Editing a nanobody against an OmpA family protein

The target is an OmpA family protein from Varunaivibrio sulfuroxidans.

Target sequence: MQVLFPPEQTKIPDDALNALGTLAQRMKGNDALRLQLLAYAGGADLNASKARRLSLSRALSVRSHLIQSGVRSTRIDVRALGDKSSKGDPNRVDITIVER

Starting nanobody, numbered sequentially: EVQLVESGGGVVQPGGSLRLSCAASGSTFSLYGMAWYRQAPGKQRELVALIDTDGSTNSADSVKGRFTISRVNAKDTVYLQMNSLRPEDTALYYCYMFRLTRGGFTDYWGQGTLVTVSS

Predicted complex (target, then binder):
């Protein structure tokens, strides 16, 4: 699952909210699941340091929404990868479900 | 035991200013990133501003140029200077402390301080 962000923004787009809500309900129904959030940021005027800070802010925005939707914080892993995306939209958070 | 205590909220007219403070205890403050979140009635909690351990910051687009996050590690305190306040800034403001390590992610929330912007 991916959440796409407009350039330089950290607010979760409204069109992602239903999908995040559905994901949160799936997580509440199965305690063996964990989430991995991989956040990225890119743009012509973003250096690596700024890109990392923006990607961290995006990851924290998505994480806080999932917690508010009832996902335990210890079940959500975060990586802020900045401008290190080699594929896809550089302004995104990738969400992977991992079984433990 | 980690505690975060916010202060500085209140009622202010549009165009006014407030300075929020959050005092941390029970941790090695300098190892943590800090942030402010806000939640208006009927809305999602949103990230307002973030300050990392090296002092670098990021702010939400809606508050850029008006709000400034800062930290004083010697006082275990993070601040949010809010200028040119608007009615849409009315919310419960939460202090947030976090640390991302290879061993995992740790975070703590304050109880919040209320900011009301109205005439």
């Amino acid at each position: 699952m991916q959440v796409l962000f407009p350039p330089e923004q950290t607010k979760i787009p409204d069109d992602a909210l239903n999908a995040l809500g559905t994901l949160a309900q799936r997580m509440k129904g199965n305690d063996a699941l964990r989430l991995q959030l991989l956040a990225y940021a890119g743009g012509a005027d973003l250096n690596a340091s700024k890109a990392r800070r923006l990607s961290l802010s995006r990851a924290l925005s998505v994480r806080s929404h999932l917690i508010q939707s009832g996902v335990r914080s210890t079940r959500i892993d975060v990586r802020a990868l900045g401008d290190k995306s080699s594929k896809g939209d550089p302004n995104r958070v990738d969400i992977t479900i991992v079984e433990r | 035991e980690v505690q975060l205590v916010e202060s500085g909220g209140g009622v202010v007219q549009p165009g006014g200013s407030l300075r929020l403070s959050c005092a941390a205890s029970g941790s090695t403050f300098s190892l943590y990133g800090m942030a402010w979140y806000r939640q208006a009635p009927g809305k999602q909690r949103e990230l307002v501003a973030l300050i990392d351990t090296d002092g670098s910051t990021n702010s939400a687009d809606s508050v850029k140029g008006r709000f400034t996050i800062s930290r004083v590690n010697a006082k275990d305190t993070v601040y949010l200077q809010m200028n040119s306040l608007r009615p849409e800034d009315t919310a419960l403001y939460y202090c947030y402390m976090f640390r991302l390590t290879r061993g995992g992610f740790t975070d703590y929330w304050g109880q919040g301080t209320l900011v009301t912007v109205s005439s």

All structures and outcomes here are computed predictions, and none has been tested by experiment.

Q: The nanobody's CDR3 loop rests Phe98 on target Leu56 and Leu60, grazes target Val78 with Leu100, and salt-bridges target Arg63 through Asp107. What follows from Phe98 to Pro, Leu100 to Tyr and Asp107 to Asn?

A: The combination is computed to be strongly unfavorable, leaving no reliable binding pose. Losing both an aromatic contact and a charge pair could explain this, though no edit can be singled out.

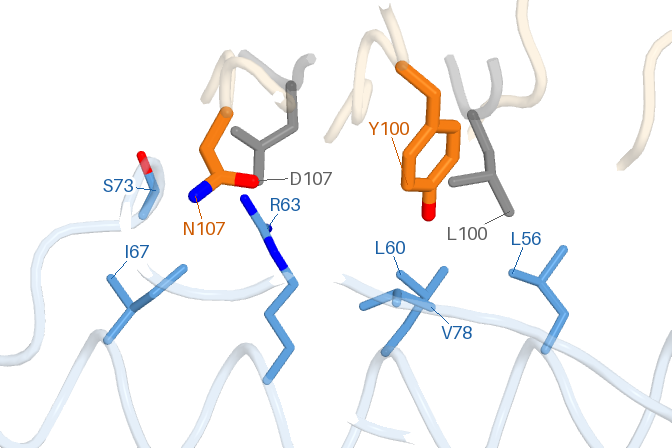
Nanobody Asp107 to Asn and Leu100 to Tyr, overlaid on the earlier pose near target Arg63 and Val78, with old side chains gray, new ones orange and target residues blue. Each close-up shows one of several predicted models, with close polar atoms joined by dashes; the text counts only contacts that most of the models share.

Q: What about Leu100 to Tyr alone, at that light contact with target Val78?

A: Predicted binding is about unchanged, so the starting design remains the current lead. Tyrosine lies against target Val78 and Arg79 and hydrogen-bonds to the Val78 backbone. Lost hydrogen bonds to target Ser57 and Arg63 may offset these gains.

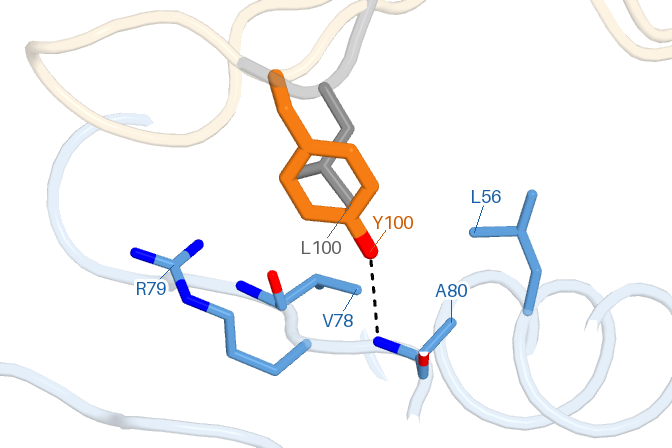
Leu100 to Tyr, beside target Val78 and Arg79.

Q: In CDR2, Asp52 forms salt bridges with target Arg52 and Arg53. How does Asp52 to Asn fare?

A: It is expected to hurt badly, and no credible complex emerges. Asparagine keeps the size but drops the charge, which suggests that these arginines need an acidic partner.

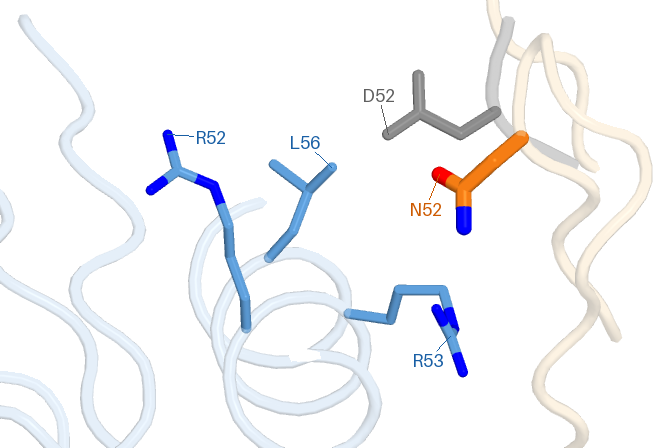
Asp52 to Asn, near target Arg52 and Arg53.

Q: Leu50, also in CDR2, sits against target Leu56. What does Leu50 to Ile do?

A: This edit is computed to be very unfavorable, with no dependable pose. Isoleucine branches closer to the backbone and may fit poorly among its present neighbors, but the contacts do not settle the cause.

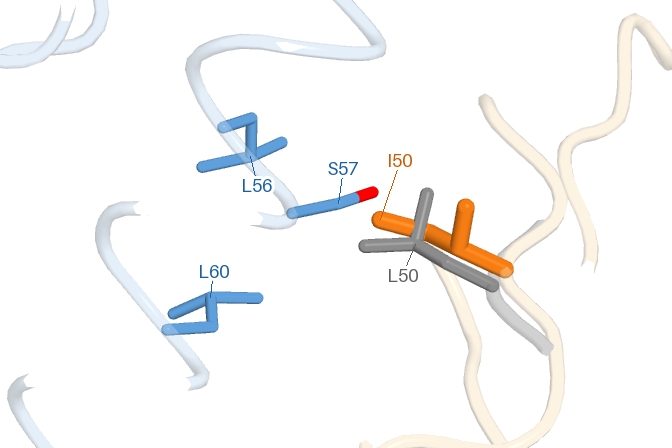
Leu50 to Ile, near target Leu56, Ser57 and Leu60.

Q: Suppose Leu50 to Ile comes with Ser56 to Gly and Phe105 to Ile. Ser56 hydrogen-bonds to target Arg53, while Phe105 covers target Leu60 and Arg63. What happens?

A: The trio is expected to help greatly and becomes the current lead. Ile50 now meets target Arg53 as well as Leu56. Gly56 only grazes target Arg53, Ile105 lightly brushes target Leu60, Arg63 and Ile76, and the bridge to target Arg52 disappears. Smaller side chains at 56 and 105 may let the surfaces settle differently. Since Ile50 fares poorly alone, its effect evidently depends on context.

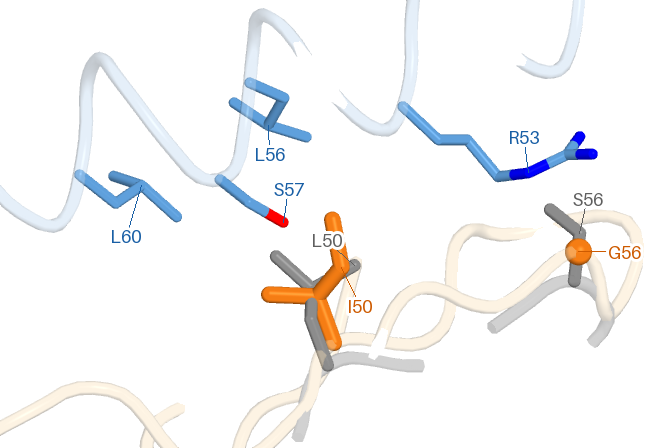
Leu50 to Ile and Ser56 to Gly, near target Arg53 and Leu56.

Q: Ile50 touches target Arg53 and Leu56, Leu100 skims target Leu56 and Val78, and Gly104 just reaches target Asp77. What comes of Ile50 to Arg, Leu100 to Arg and Gly104 to Arg?

A: Together they are expected to hurt severely, and the nanobody finds no convincing pose. So much positive charge may be repelled by this arginine-rich face, although the three need not share the blame equally.

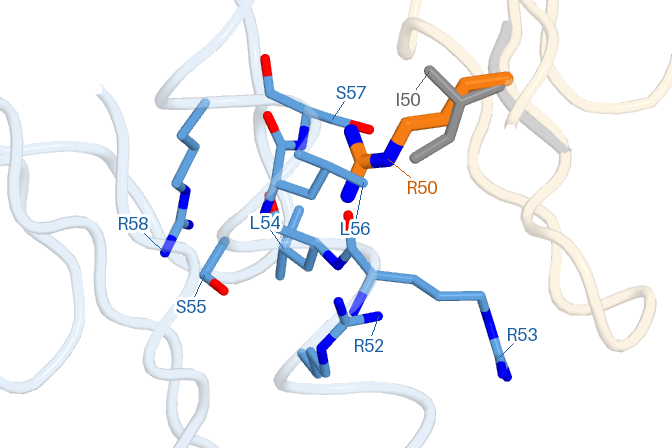
Ile50 to Arg, overlaid on the earlier pose near target Arg52, Arg53 and Leu56.

Q: In CDR3, Tyr96 contacts target Leu60 and hydrogen-bonds to Arg63, Phe98 covers target Leu56 and Leu60, and Ile105 brushes target Leu60, Arg63 and Ile76. What of Tyr96 to Asp, Phe98 to Leu and Ile105 to Lys?

A: The set is computed to be highly unfavorable, again without a trustworthy pose. It removes aromatic rings and brings charges to the target's exposed leucines, which probably prefer nonpolar cover.

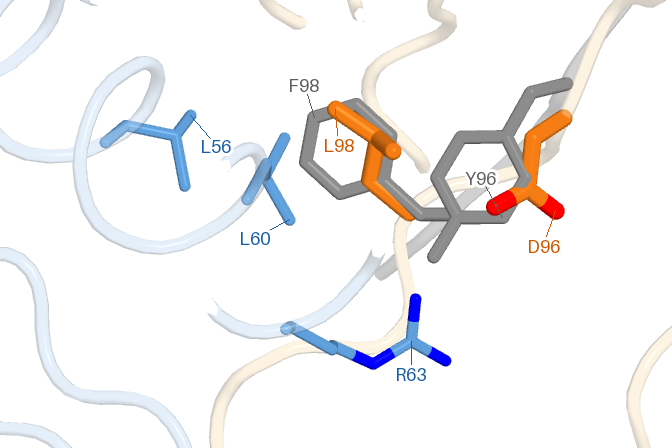
Phe98 to Leu and Tyr96 to Asp, near target Leu56, Leu60 and Arg63.

Q: Thr57 in CDR2 hydrogen-bonds to target Arg53 through its backbone. How does Thr57 to Asp turn out?

A: It is expected to hurt. The backbone bond survives, but the new acid forms no salt bridge, and nanobody Asp52 loses its bridge to target Arg53. The added charge may disturb an existing pairing.

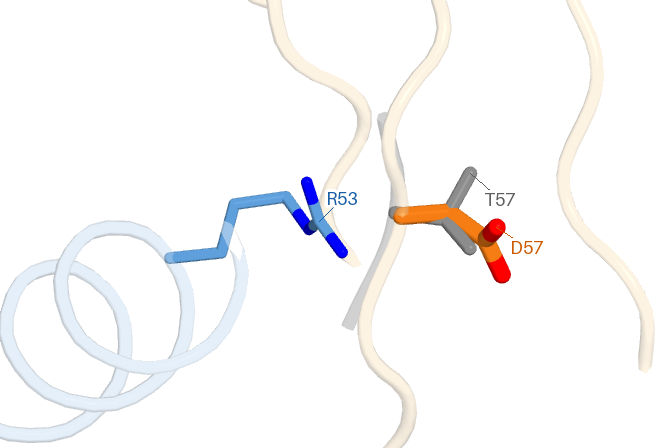
Thr57 to Asp, beside target Arg53.

Q: Gly104 in CDR3 barely reaches target Asp77. What does Gly104 to Arg do by itself?

A: The edit is computed to be favorable and joins the current lead. Arg104 salt-bridges target Asp77, despite lying near target Arg34. Nanobody Gly103 gains a backbone-to-backbone hydrogen bond with target Val78, and Ile105 settles against target Arg63 and Val78. The charge pair plausibly anchors the loop along this strand of the target.

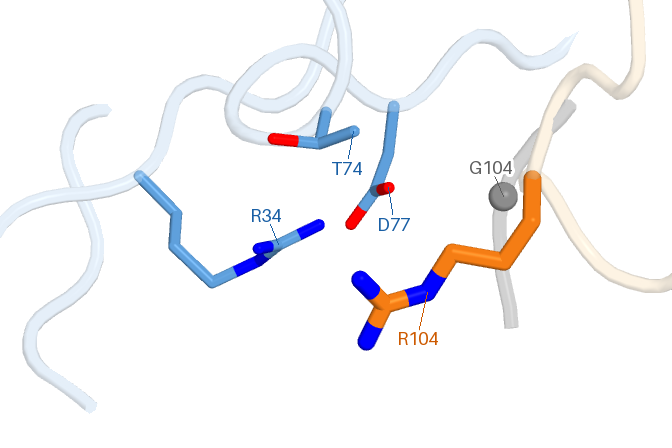
Gly104 to Arg, with target Arg34 and Asp77.

Q: Asn58 in CDR2 touches target Arg53 and Leu54 and hydrogen-bonds to Ser57. Leu100 rests on target Val78, and Ile105 on target Arg63 and Val78. What follows from Asn58 to Ile, Leu100 to Arg and Ile105 to Leu?

A: This step is expected to hurt substantially. Ile58 keeps the packing but cannot make the hydrogen bond, Arg100 approaches target Arg52, and Leu105 shifts from target Val78 toward Leu60. Gly103 also loses its backbone bond. Charge repulsion and a loosened loop may both contribute.

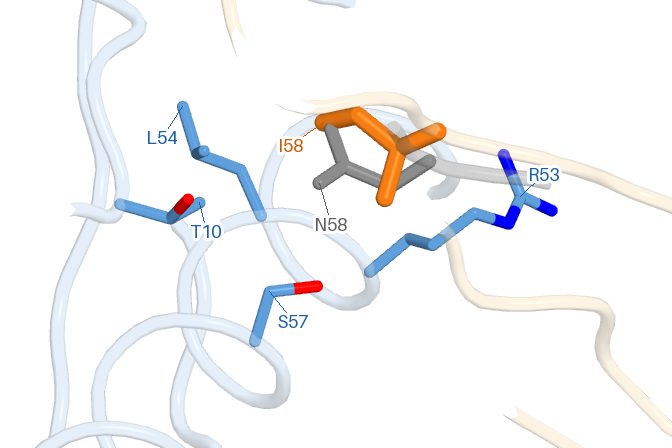
Asn58 to Ile, near target Arg53, Leu54 and Ser57.

Q: Gly56 grazes target Arg53, Phe98 touches target Leu56, and Ile105 lies on target Arg63 and Val78. What about Gly56 to Glu, Phe98 to Asn and Ile105 to Arg?

A: The result is computed to be strongly unfavorable, and no pose can be trusted. Polar groups replace nonpolar contacts, and Arg105 would face target Arg63. Either could matter, as could the added bulk at 56.

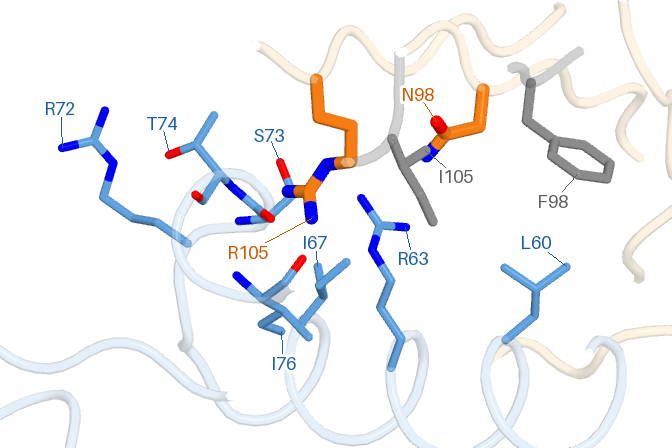
Ile105 to Arg and Phe98 to Asn, overlaid on the earlier pose near target Leu60 and Arg63.

Q: Gly103 in CDR3 bonds to target Val78, backbone to backbone. How does Gly103 to Arg fare?

A: It is computed to be unfavorable. The backbone bond remains and the arginine lies against target Asp77 and Arg79, but it forms no salt bridge. Repulsion from that Arg79 probably outweighs the added contact.

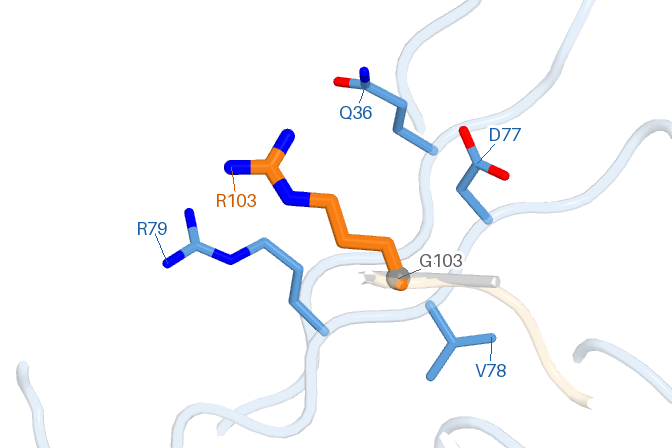
Gly103 to Arg, beside target Asp77, Val78 and Arg79.

Q: Asn58 contacts target Arg53, Leu54 and Ser57, Phe98 meets target Leu56, and Arg104 pairs with target Asp77. What do Asn58 to Thr, Phe98 to Tyr and Arg104 to Lys bring?

A: They are expected to hurt. Tyr98 keeps the leucine contact and Lys104 keeps the salt bridge, but Thr58 retains only target Leu54. The missing hydrogen bond to target Ser57 is a plausible cause, though it is not isolated.

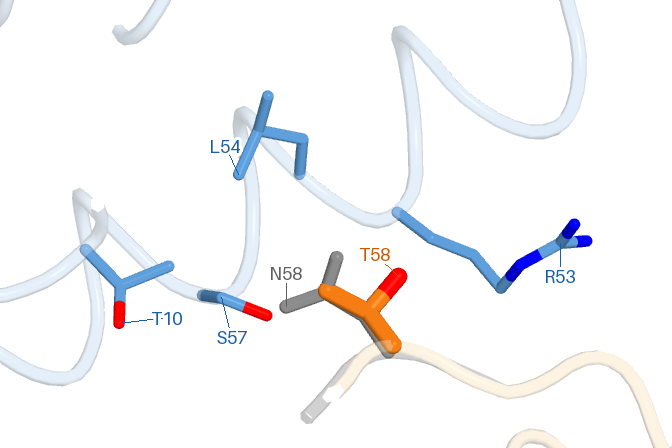
Asn58 to Thr, near target Arg53, Leu54 and Ser57.

Q: Asp52 bridges to target Arg53, Tyr96 hydrogen-bonds to target Arg63, and Ile105 touches target Arg63 and Val78. What happens with Asp52 to Glu, Tyr96 to Met and Ile105 to Val?

A: The step is expected to help, and all three edits enter the current lead. Glu52 bridges to both target Arg52 and Arg53 and touches Leu56. Met96 only skims target Leu60, while Val105 keeps isoleucine's contacts. In the nanobody framework, Gln39 and Arg45 gain hydrogen bonds to target Gln68 and Ser64, respectively. Glutamate's longer reach may contribute, but the credit belongs to the group.

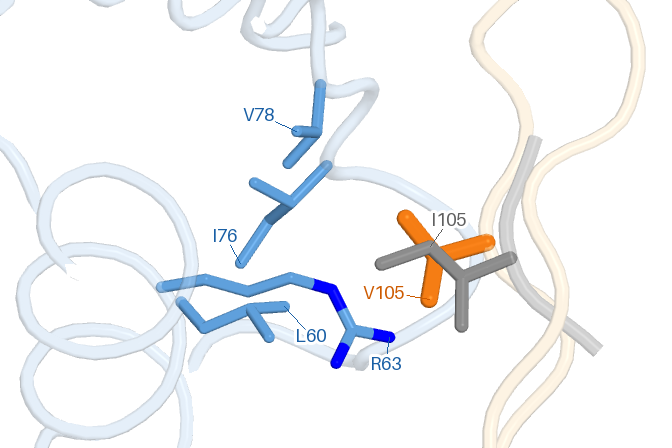
Ile105 to Val, near target Arg63 and Val78.

Q: Gly56 still lies at the edge of target Arg53. What does Gly56 to Thr do?

A: This edit is computed to be unfavorable. Threonine presses against target Arg53, which loses its salt bridge with nanobody Glu52 and its contact with Ile50. The new side chain seems to draw or push the arginine away from those partners.

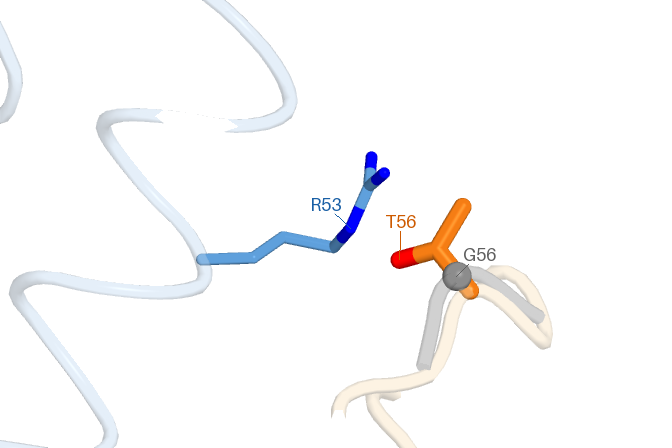
Gly56 to Thr, beside target Arg53.

Q: Ile50 touches target Arg53 and Leu56, Glu52 pairs with target Arg52 and Arg53, and Val105 meets target Arg63 and Val78. What if Ile50 to Leu, Glu52 to Asp and Val105 to Phe restore the starting residues?

A: The reversal is expected to hurt considerably. Leu50 trades target Arg53 for Ser57, Asp52 bridges only to target Arg53, and Phe105 adds target Leu60. Framework contacts with target Ser64, His65 and Gln68 are lost, suggesting that the nanobody sits differently along the helix.

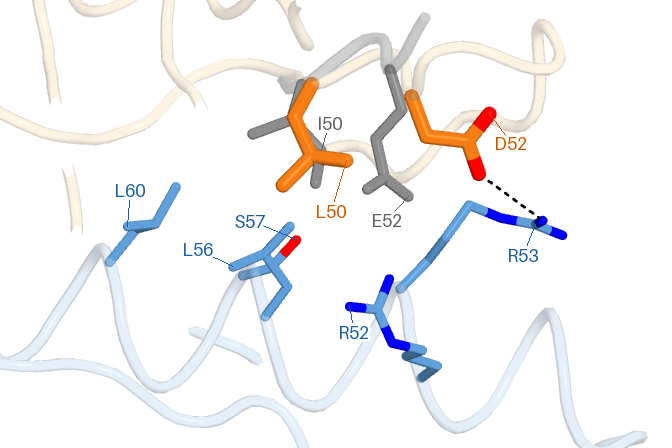
Ile50 to Leu and Glu52 to Asp, near target Arg52, Arg53 and Leu56.

Q: Ile50 and Gly56 flank target Arg53, and Val105 rests on target Arg63 and Val78. What comes of Ile50 to Tyr, Gly56 to Phe and Val105 to Phe?

A: These edits are computed to be very unfavorable, with no reliable complex. Three added rings probably crowd places that compact residues already suit.

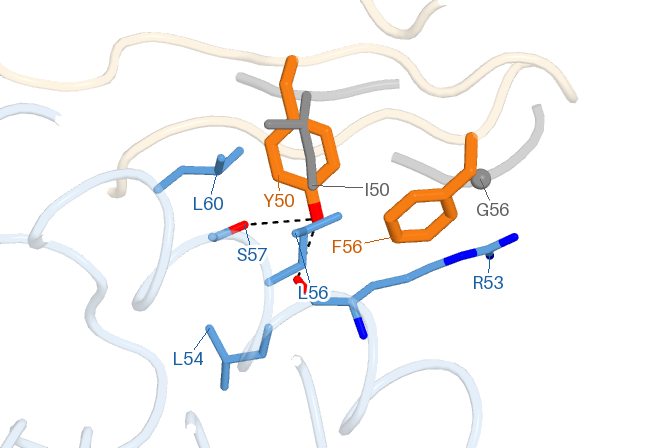
Ile50 to Tyr and Gly56 to Phe, near target Arg53, Leu56 and Leu60.

The best design overall carries Leu50 to Ile, Asp52 to Glu, Ser56 to Gly, Tyr96 to Met, Gly104 to Arg and Phe105 to Val. Its modelled interface is confident, and it is expected to bind far better than the starting nanobody.

Final sequence: EVQLVESGGGVVQPGGSLRLSCAASGSTFSLYGMAWYRQAPGKQRELVAIIETDGGTNSADSVKGRFTISRVNAKDTVYLQMNSLRPEDTALYYCMMFRLTRGRVTDYWGQGTLVTVSS

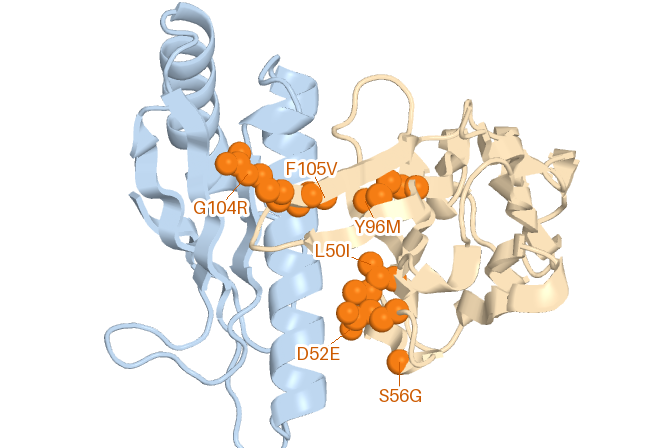
The final complex, with the target pale blue, the nanobody pale orange and side chains that differ from the start as orange spheres.

What does this target want from a binder? The predictions favor acids facing its helical arginines: nanobody Glu52 at target Arg52 and Arg53, Asp54 at Arg53, and Asp107 at Arg63. They favor nonpolar cover from nanobody Ile50, Phe98, Leu100 and Val105 across target Leu56, Leu60 and Val78, though these choices are mostly judged in combination.

They also favor glycine at nanobody position 56, Asn58 bonding to target Ser57, and Gly103 pairing with the target's strand beside a positive residue at 104 that reaches target Asp77. Framework Tyr37, Gln39, Gln44 and Arg45 extend the interface over target Ser64, His65 and Gln68.

The predictions argue against neutralizing nanobody position 52, crowding target Arg53, putting charges on the target's leucines, and adding positive charge near its arginines without an acid to pair with.